Sequence changes in a nanobody modelled against a DUF4258 domain-containing protein

The starting design is a nanobody (VHH) directed at a DUF4258 domain-containing protein from Alphaproteobacteria.

Target sequence: MKPIVFAPQAPFKIAQRRLWSTWVERCVRQPDWIENDPTDPTVERRFAVIPEHDARVLRVAVRETEREFFVISAFFDRGARKRHAAKHL

Starting nanobody: EVQLLESGGGLVQAGDSLRLSCAASGRTLRIKLYGWFRQAPGKEREFVAAILWSVDIAYYADSVKGRFTISRDNAKNTVYLQMNSLKPEDTAIYYCAAAKSFSREYYSEESFYDYWGQGTQVTVSS

Residues are numbered sequentially along each chain and belong to the nanobody unless attributed to the target. CDR3 runs along a target strand, with backbone hydrogen bonds from F102 to target I34 and from R104 to target D32, while Y106 and F112 rest against a target helix. CDR1 sits near target N36, and CDR2 reaches target R46. All structures and outcomes here are computed predictions, not measurements. Each design is compared with the parent sequence, the best one up to that point.

1. S54Y+S103F. S54 hydrogen-bonds to target R46, and S103 to target H84. Predicted binding is greatly reduced. The complex cannot be modelled reliably; aromatic rings may be too bulky for one or both serine sites.

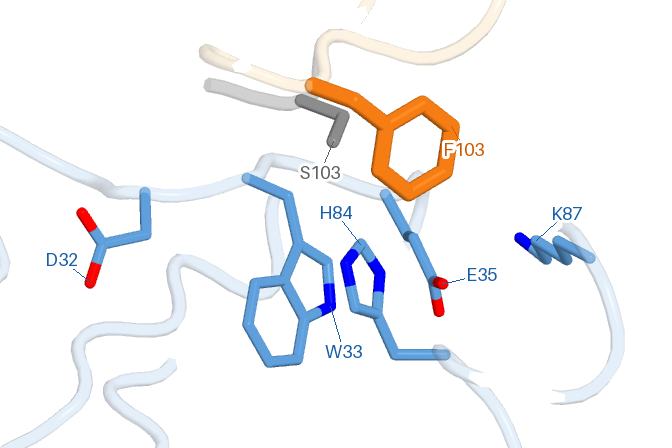
S103F near target W33, E35, H84 and K87, with the old side chain gray, the new one orange and target residues blue. Dashes in these pictures mark polar contacts in a single prediction; the text goes by what most predictions agree on, which may be fewer bonds.

2. S54N+Y106G. S54 bonds to target R46, and Y106 lies against target H84 and H88. The design ranks far worse, with no dependable placement on the target. Glycine removes the ring that covers the histidines, although the asparagine may also contribute.

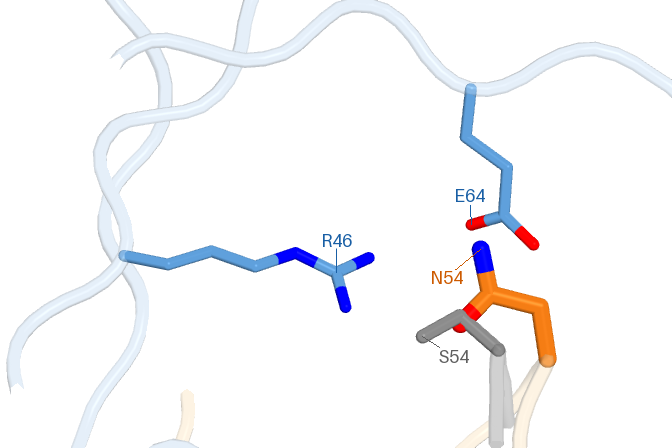
S54N, laid onto the earlier design's pose, near target R46 and E64.

3. L52I+S101E. L52 only grazes target I34, and S101 is similarly marginal at target I34 and H88. Predicted binding is greatly improved, and this becomes the parent sequence. I52 remains peripheral, whereas E101 forms a salt bridge with target K87 and a hydrogen bond to target H88. These links to the helix probably outweigh the like charge of nearby target E35. S54 also gains a bond to target E44.

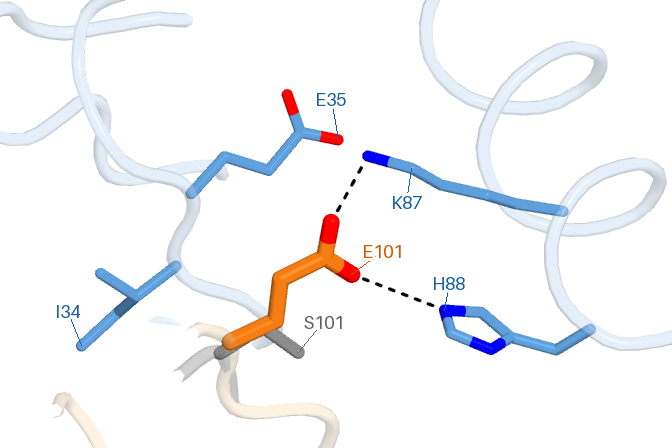
S101E among target I34, E35, K87 and H88.

4. L29M+K32I+Y106D. L29 brushes target N36 and P41, K32 bonds to target N36 and pairs with target E44, and Y106 covers target H84 and H88. The modelled interaction gets much weaker. M29 stays marginal, I32 keeps only nonpolar contact, and D106 bonds to target H88 but leaves H84. Losing the salt bridge or the ring could explain the decline.

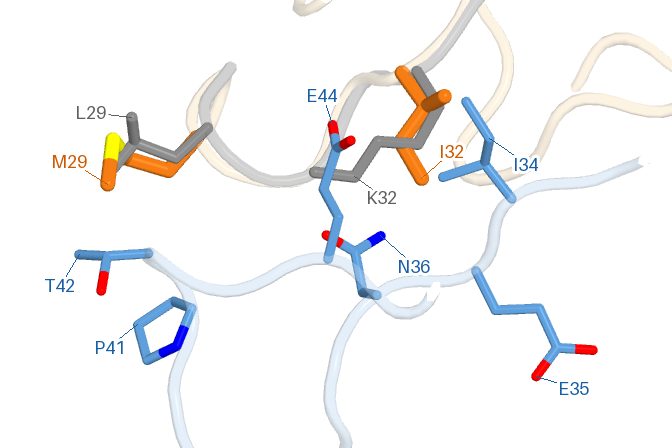
K32I and L29M beside target I34, N36, P41 and E44.

5. S54K+F102L. S54 bonds to target E44 and R46, while F102 lies along target D32, W33 and I34. This is expected to be a much weaker binder, and its position is uncertain. Lysine may be repelled by target R46, and leucine offers the strand less surface than a ring.

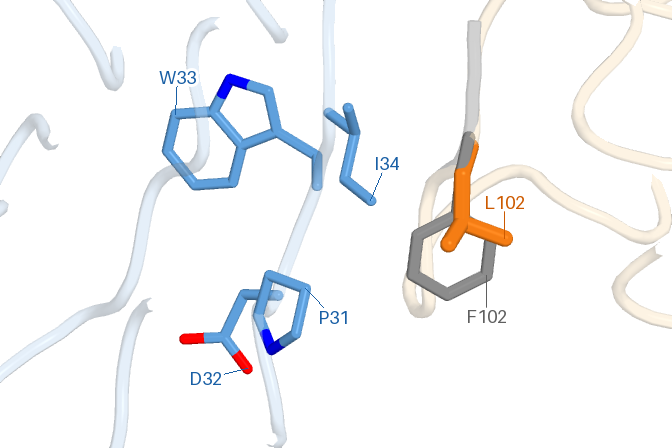
F102L beside target P31, D32, W33 and I34.

6. S54N+S103Y+R104K. The serines bond to target E44 and R46 (S54) and H84 (S103), and R104 forms a salt bridge with target D32. The design ranks far worse. K104 preserves that bridge, but N54 switches to target E64. Y103 adds bonds to target E35 and K87, while Y106 loses target H84 and F112 loses target H88. The new contacts seem to displace more useful ones.

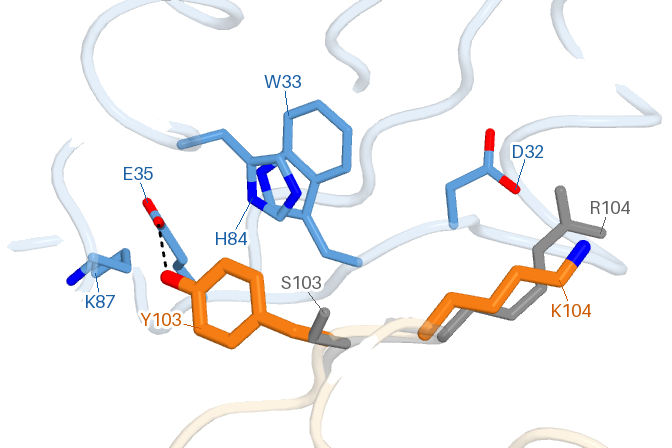
S103Y and R104K near target D32, W33, E35, H84 and K87.

7. R30D+S54K. R30 contacts target N36 and bonds to it through the backbone; S54 bridges target E44 and R46. Predicted binding is sharply reduced. D30 retains only the backbone bond, and K54 lies against target E64 with neither of the serine's bonds. A longer side chain apparently cannot reproduce the hydroxyl's geometry, though the loss at position 30 may matter too.

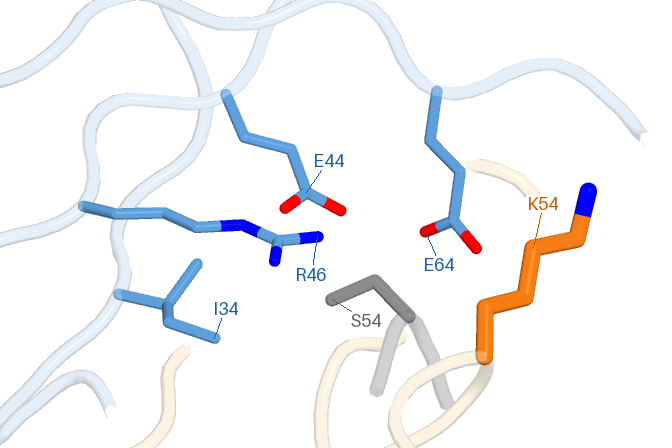
S54K among target E44, R46 and E64.

8. K32R+V55L+E105R. K32 engages target I34, N36 and E44, V55 skims a patch around target P31 and F69, and E105 is just within reach of target H84. The modelled interaction gets much stronger, and all three changes enter the parent sequence. R32 keeps the salt bridge and adds bonds to the backbone of target P41 and V43. L55 settles against target R29, P31, R46 and F69, while R105 has no lasting contact. Fuller packing and the extra bonds are both plausible causes.

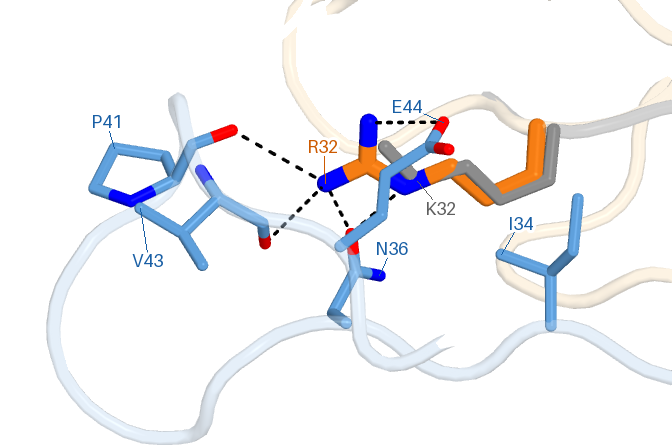
K32R beside target N36, P41, V43 and E44.

9. L29S+R30L+E101D. L29 and R30 lean on target P41, R30 also meets target N36, and E101 engages target K87 and H88. A much weaker binder is expected. S29 and L30 give up close packing, and the shorter D101 still pairs with target K87 but misses H88. Charge alone may not replace glutamate's reach, although the CDR1 losses could be equally responsible.

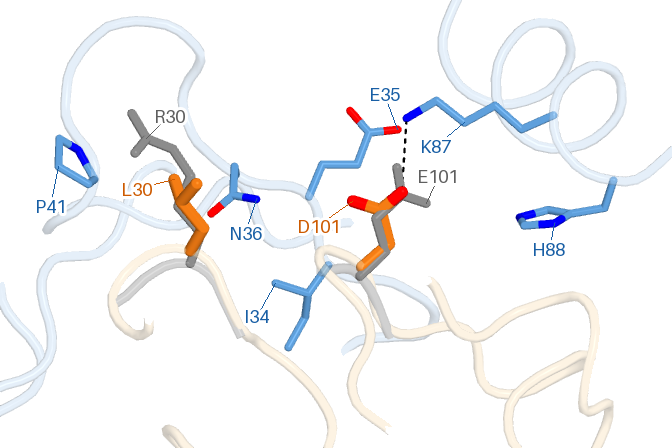
E101D and R30L with target N36, P41, K87 and H88.

10. I57G+K100R. I57 lightly contacts target R29, and the K100 backbone bonds to target N36. Predicted binding is greatly reduced. R100 keeps that bond and G57 loses contact, which hardly explains so large a drop. S54 parts from target E64 and F102 from target D32, so the loops may have shifted.

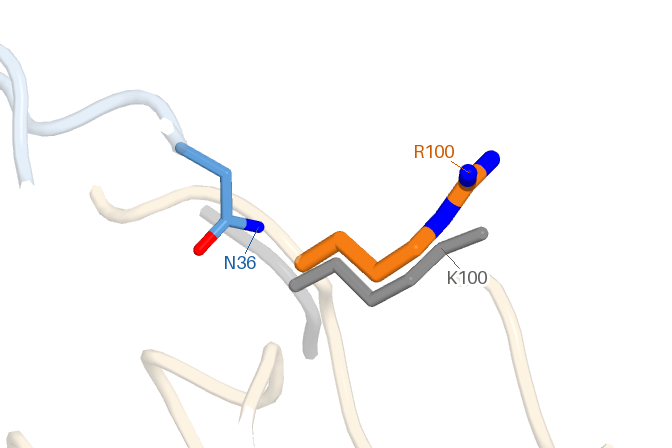
K100R beside target N36.

11. L29T+L55F+F102Y. L29 rests on target P41, L55 fills the patch at target R29, P31, R46 and F69, and F102 follows the target strand. The design ranks far worse. T29 disengages, F55 gains target I34 but loses R29 and F69, and Y102 loses target D32. S54 no longer bonds to target R46, suggesting that the ring at 55 may disturb its neighbour.

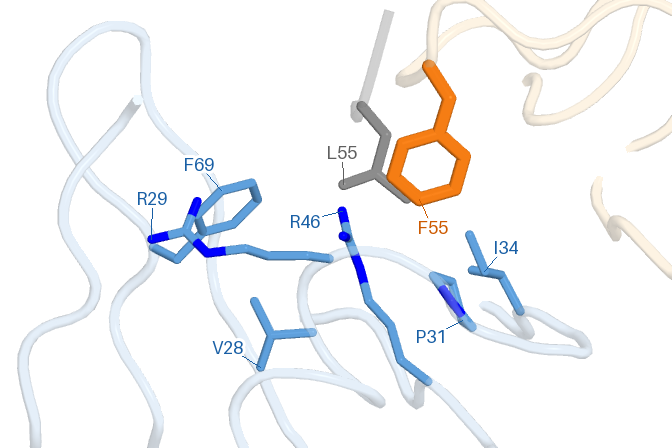
L55F among target R29, P31, I34, R46 and F69.

12. L55I+S103N+Y106H. L55 occupies the patch around target P31, S103 bonds to target H84, and Y106 spans target H84 and H88. The modelled interaction gets much weaker. N103 keeps its bond, but I55 holds only target P31 and R46, and H106 scarcely reaches target H88. Isoleucine, which like valine branches near the backbone, seems to fit less well than leucine, and the smaller ring probably adds to the loss.

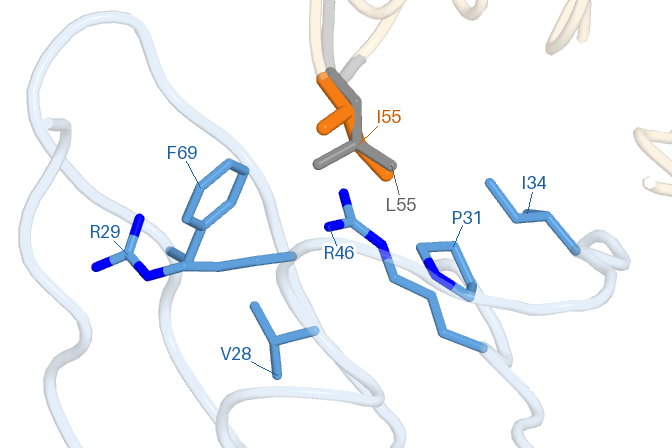
L55I near target R29, P31, R46 and F69.

13. S54R+S103T. S54 sits among target E44, R46 and E64, and S103 bonds to target H84. Predicted binding is greatly reduced, and no reliable arrangement emerges. Threonine keeps a hydroxyl, so a bulky arginine beside target R46 is the likelier cause.

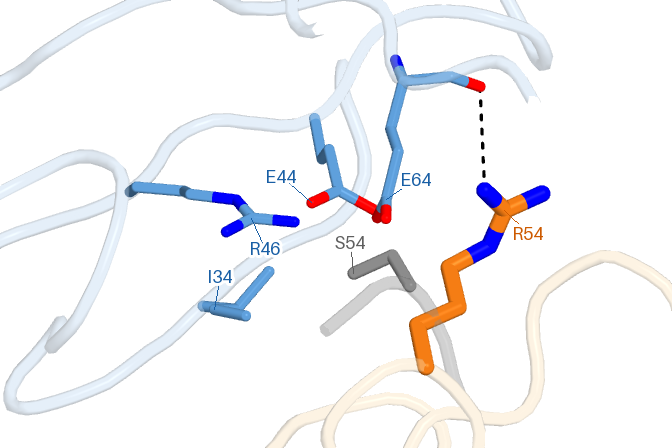
S54R among target E44, R46 and E64.

14. R104Y+Y106L. R104 pairs with target D32, and Y106 rests on the target's helical histidines. This is expected to be a far weaker binder. Its placement is unresolved, perhaps because CDR3 gives up both a positive charge and the ring facing the helix.

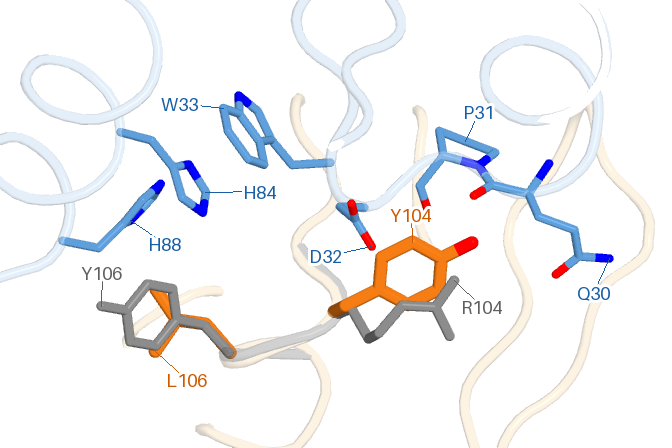
R104Y and Y106L, laid onto the earlier design's pose, near target D32, H84 and H88.

15. R32G+S54D+K100D. R32 and S54 both engage target E44, and the K100 backbone bonds to target N36. The design ranks far worse and cannot be positioned with confidence. Glycine cannot form the salt bridge, and aspartate at 54 would bring negative charge toward target E44 and E64, probably compounding the loss.

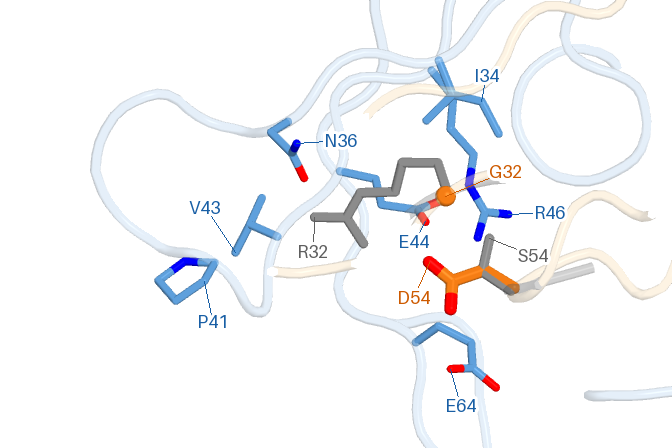
R32G and S54D, laid onto the earlier design's pose, near target N36, E44, R46 and E64.

16. R32K+R105A. R32 bonds to target N36, E44 and the backbone of P41 and V43, while R105 has no stable partner. Predicted binding is essentially unchanged, and the parent sequence is retained. K32 keeps target N36 and E44 without the backbone bonds, and A105 stays clear of the target. Neither arginine appears essential, which points to V55L as the main gain in design 8, although removal of E105 may have helped.

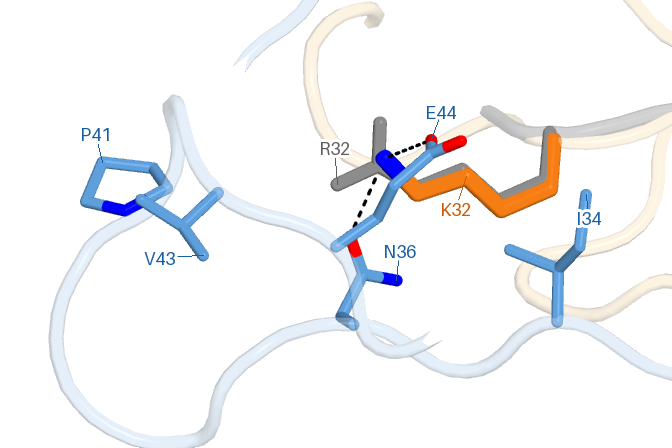
R32K beside target N36, P41, V43 and E44.

17. L29V+F102H. L29 contacts target P41, and F102 lies along target D32, W33 and I34. The modelled interaction gets much weaker, leaving no trustworthy structure. A smaller, polar ring may suit the strand poorly, and valine may fall short of the proline.

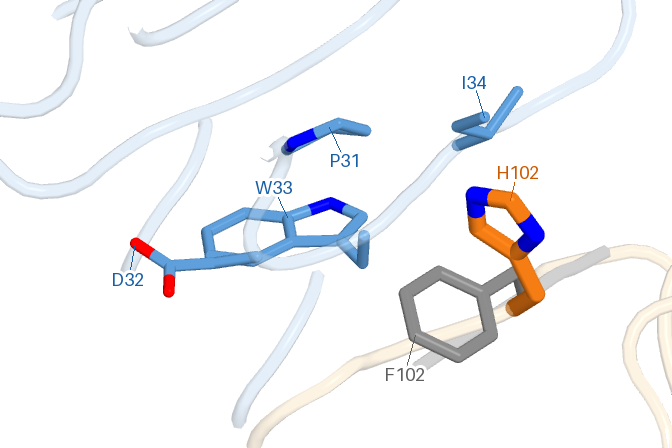
F102H beside target P31, D32, W33 and I34.

The best design overall is design 8, which carries K32R+L52I+V55L+S101E+E105R. It ranks far better than the start, and its interface is predicted with confidence.

Final nanobody: EVQLLESGGGLVQAGDSLRLSCAASGRTLRIRLYGWFRQAPGKEREFVAAIIWSLDIAYYADSVKGRFTISRDNAKNTVYLQMNSLKPEDTAIYYCAAAKEFSRRYYSEESFYDYWGQGTQVTVSS

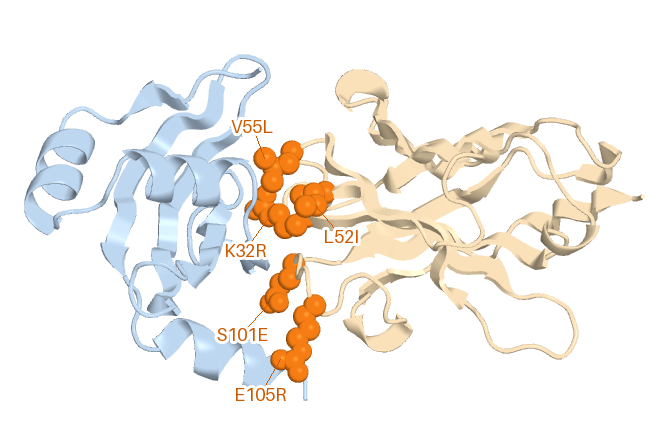
The final complex, with the target pale blue, the nanobody pale orange and side chains that differ from the start as orange spheres.

The predictions favor a binder that pairs its CDR3 backbone with the target strand, with phenylalanine at 102 along target W33 and I34 and a positive side chain at 104 facing target D32. At the target helix, they favor glutamate at 101 for K87 and H88, serine at 103 for H84, and aromatic rings at 106 and 112. Position 32 suits lysine or arginine opposite target E44, with L29 and R30 resting on target P41. CDR2 does best with a small serine at 54 between target E44 and R46, and leucine at 55 against target P31 and F69. Position 105 appears to need no target contact.

Because changes always came in groups, these single-position preferences remain inferences. The predictions argue against enlarging S54, replacing F102 or Y106, removing the charge at 32, or exchanging L55 for a ring or a side chain that branches near the backbone.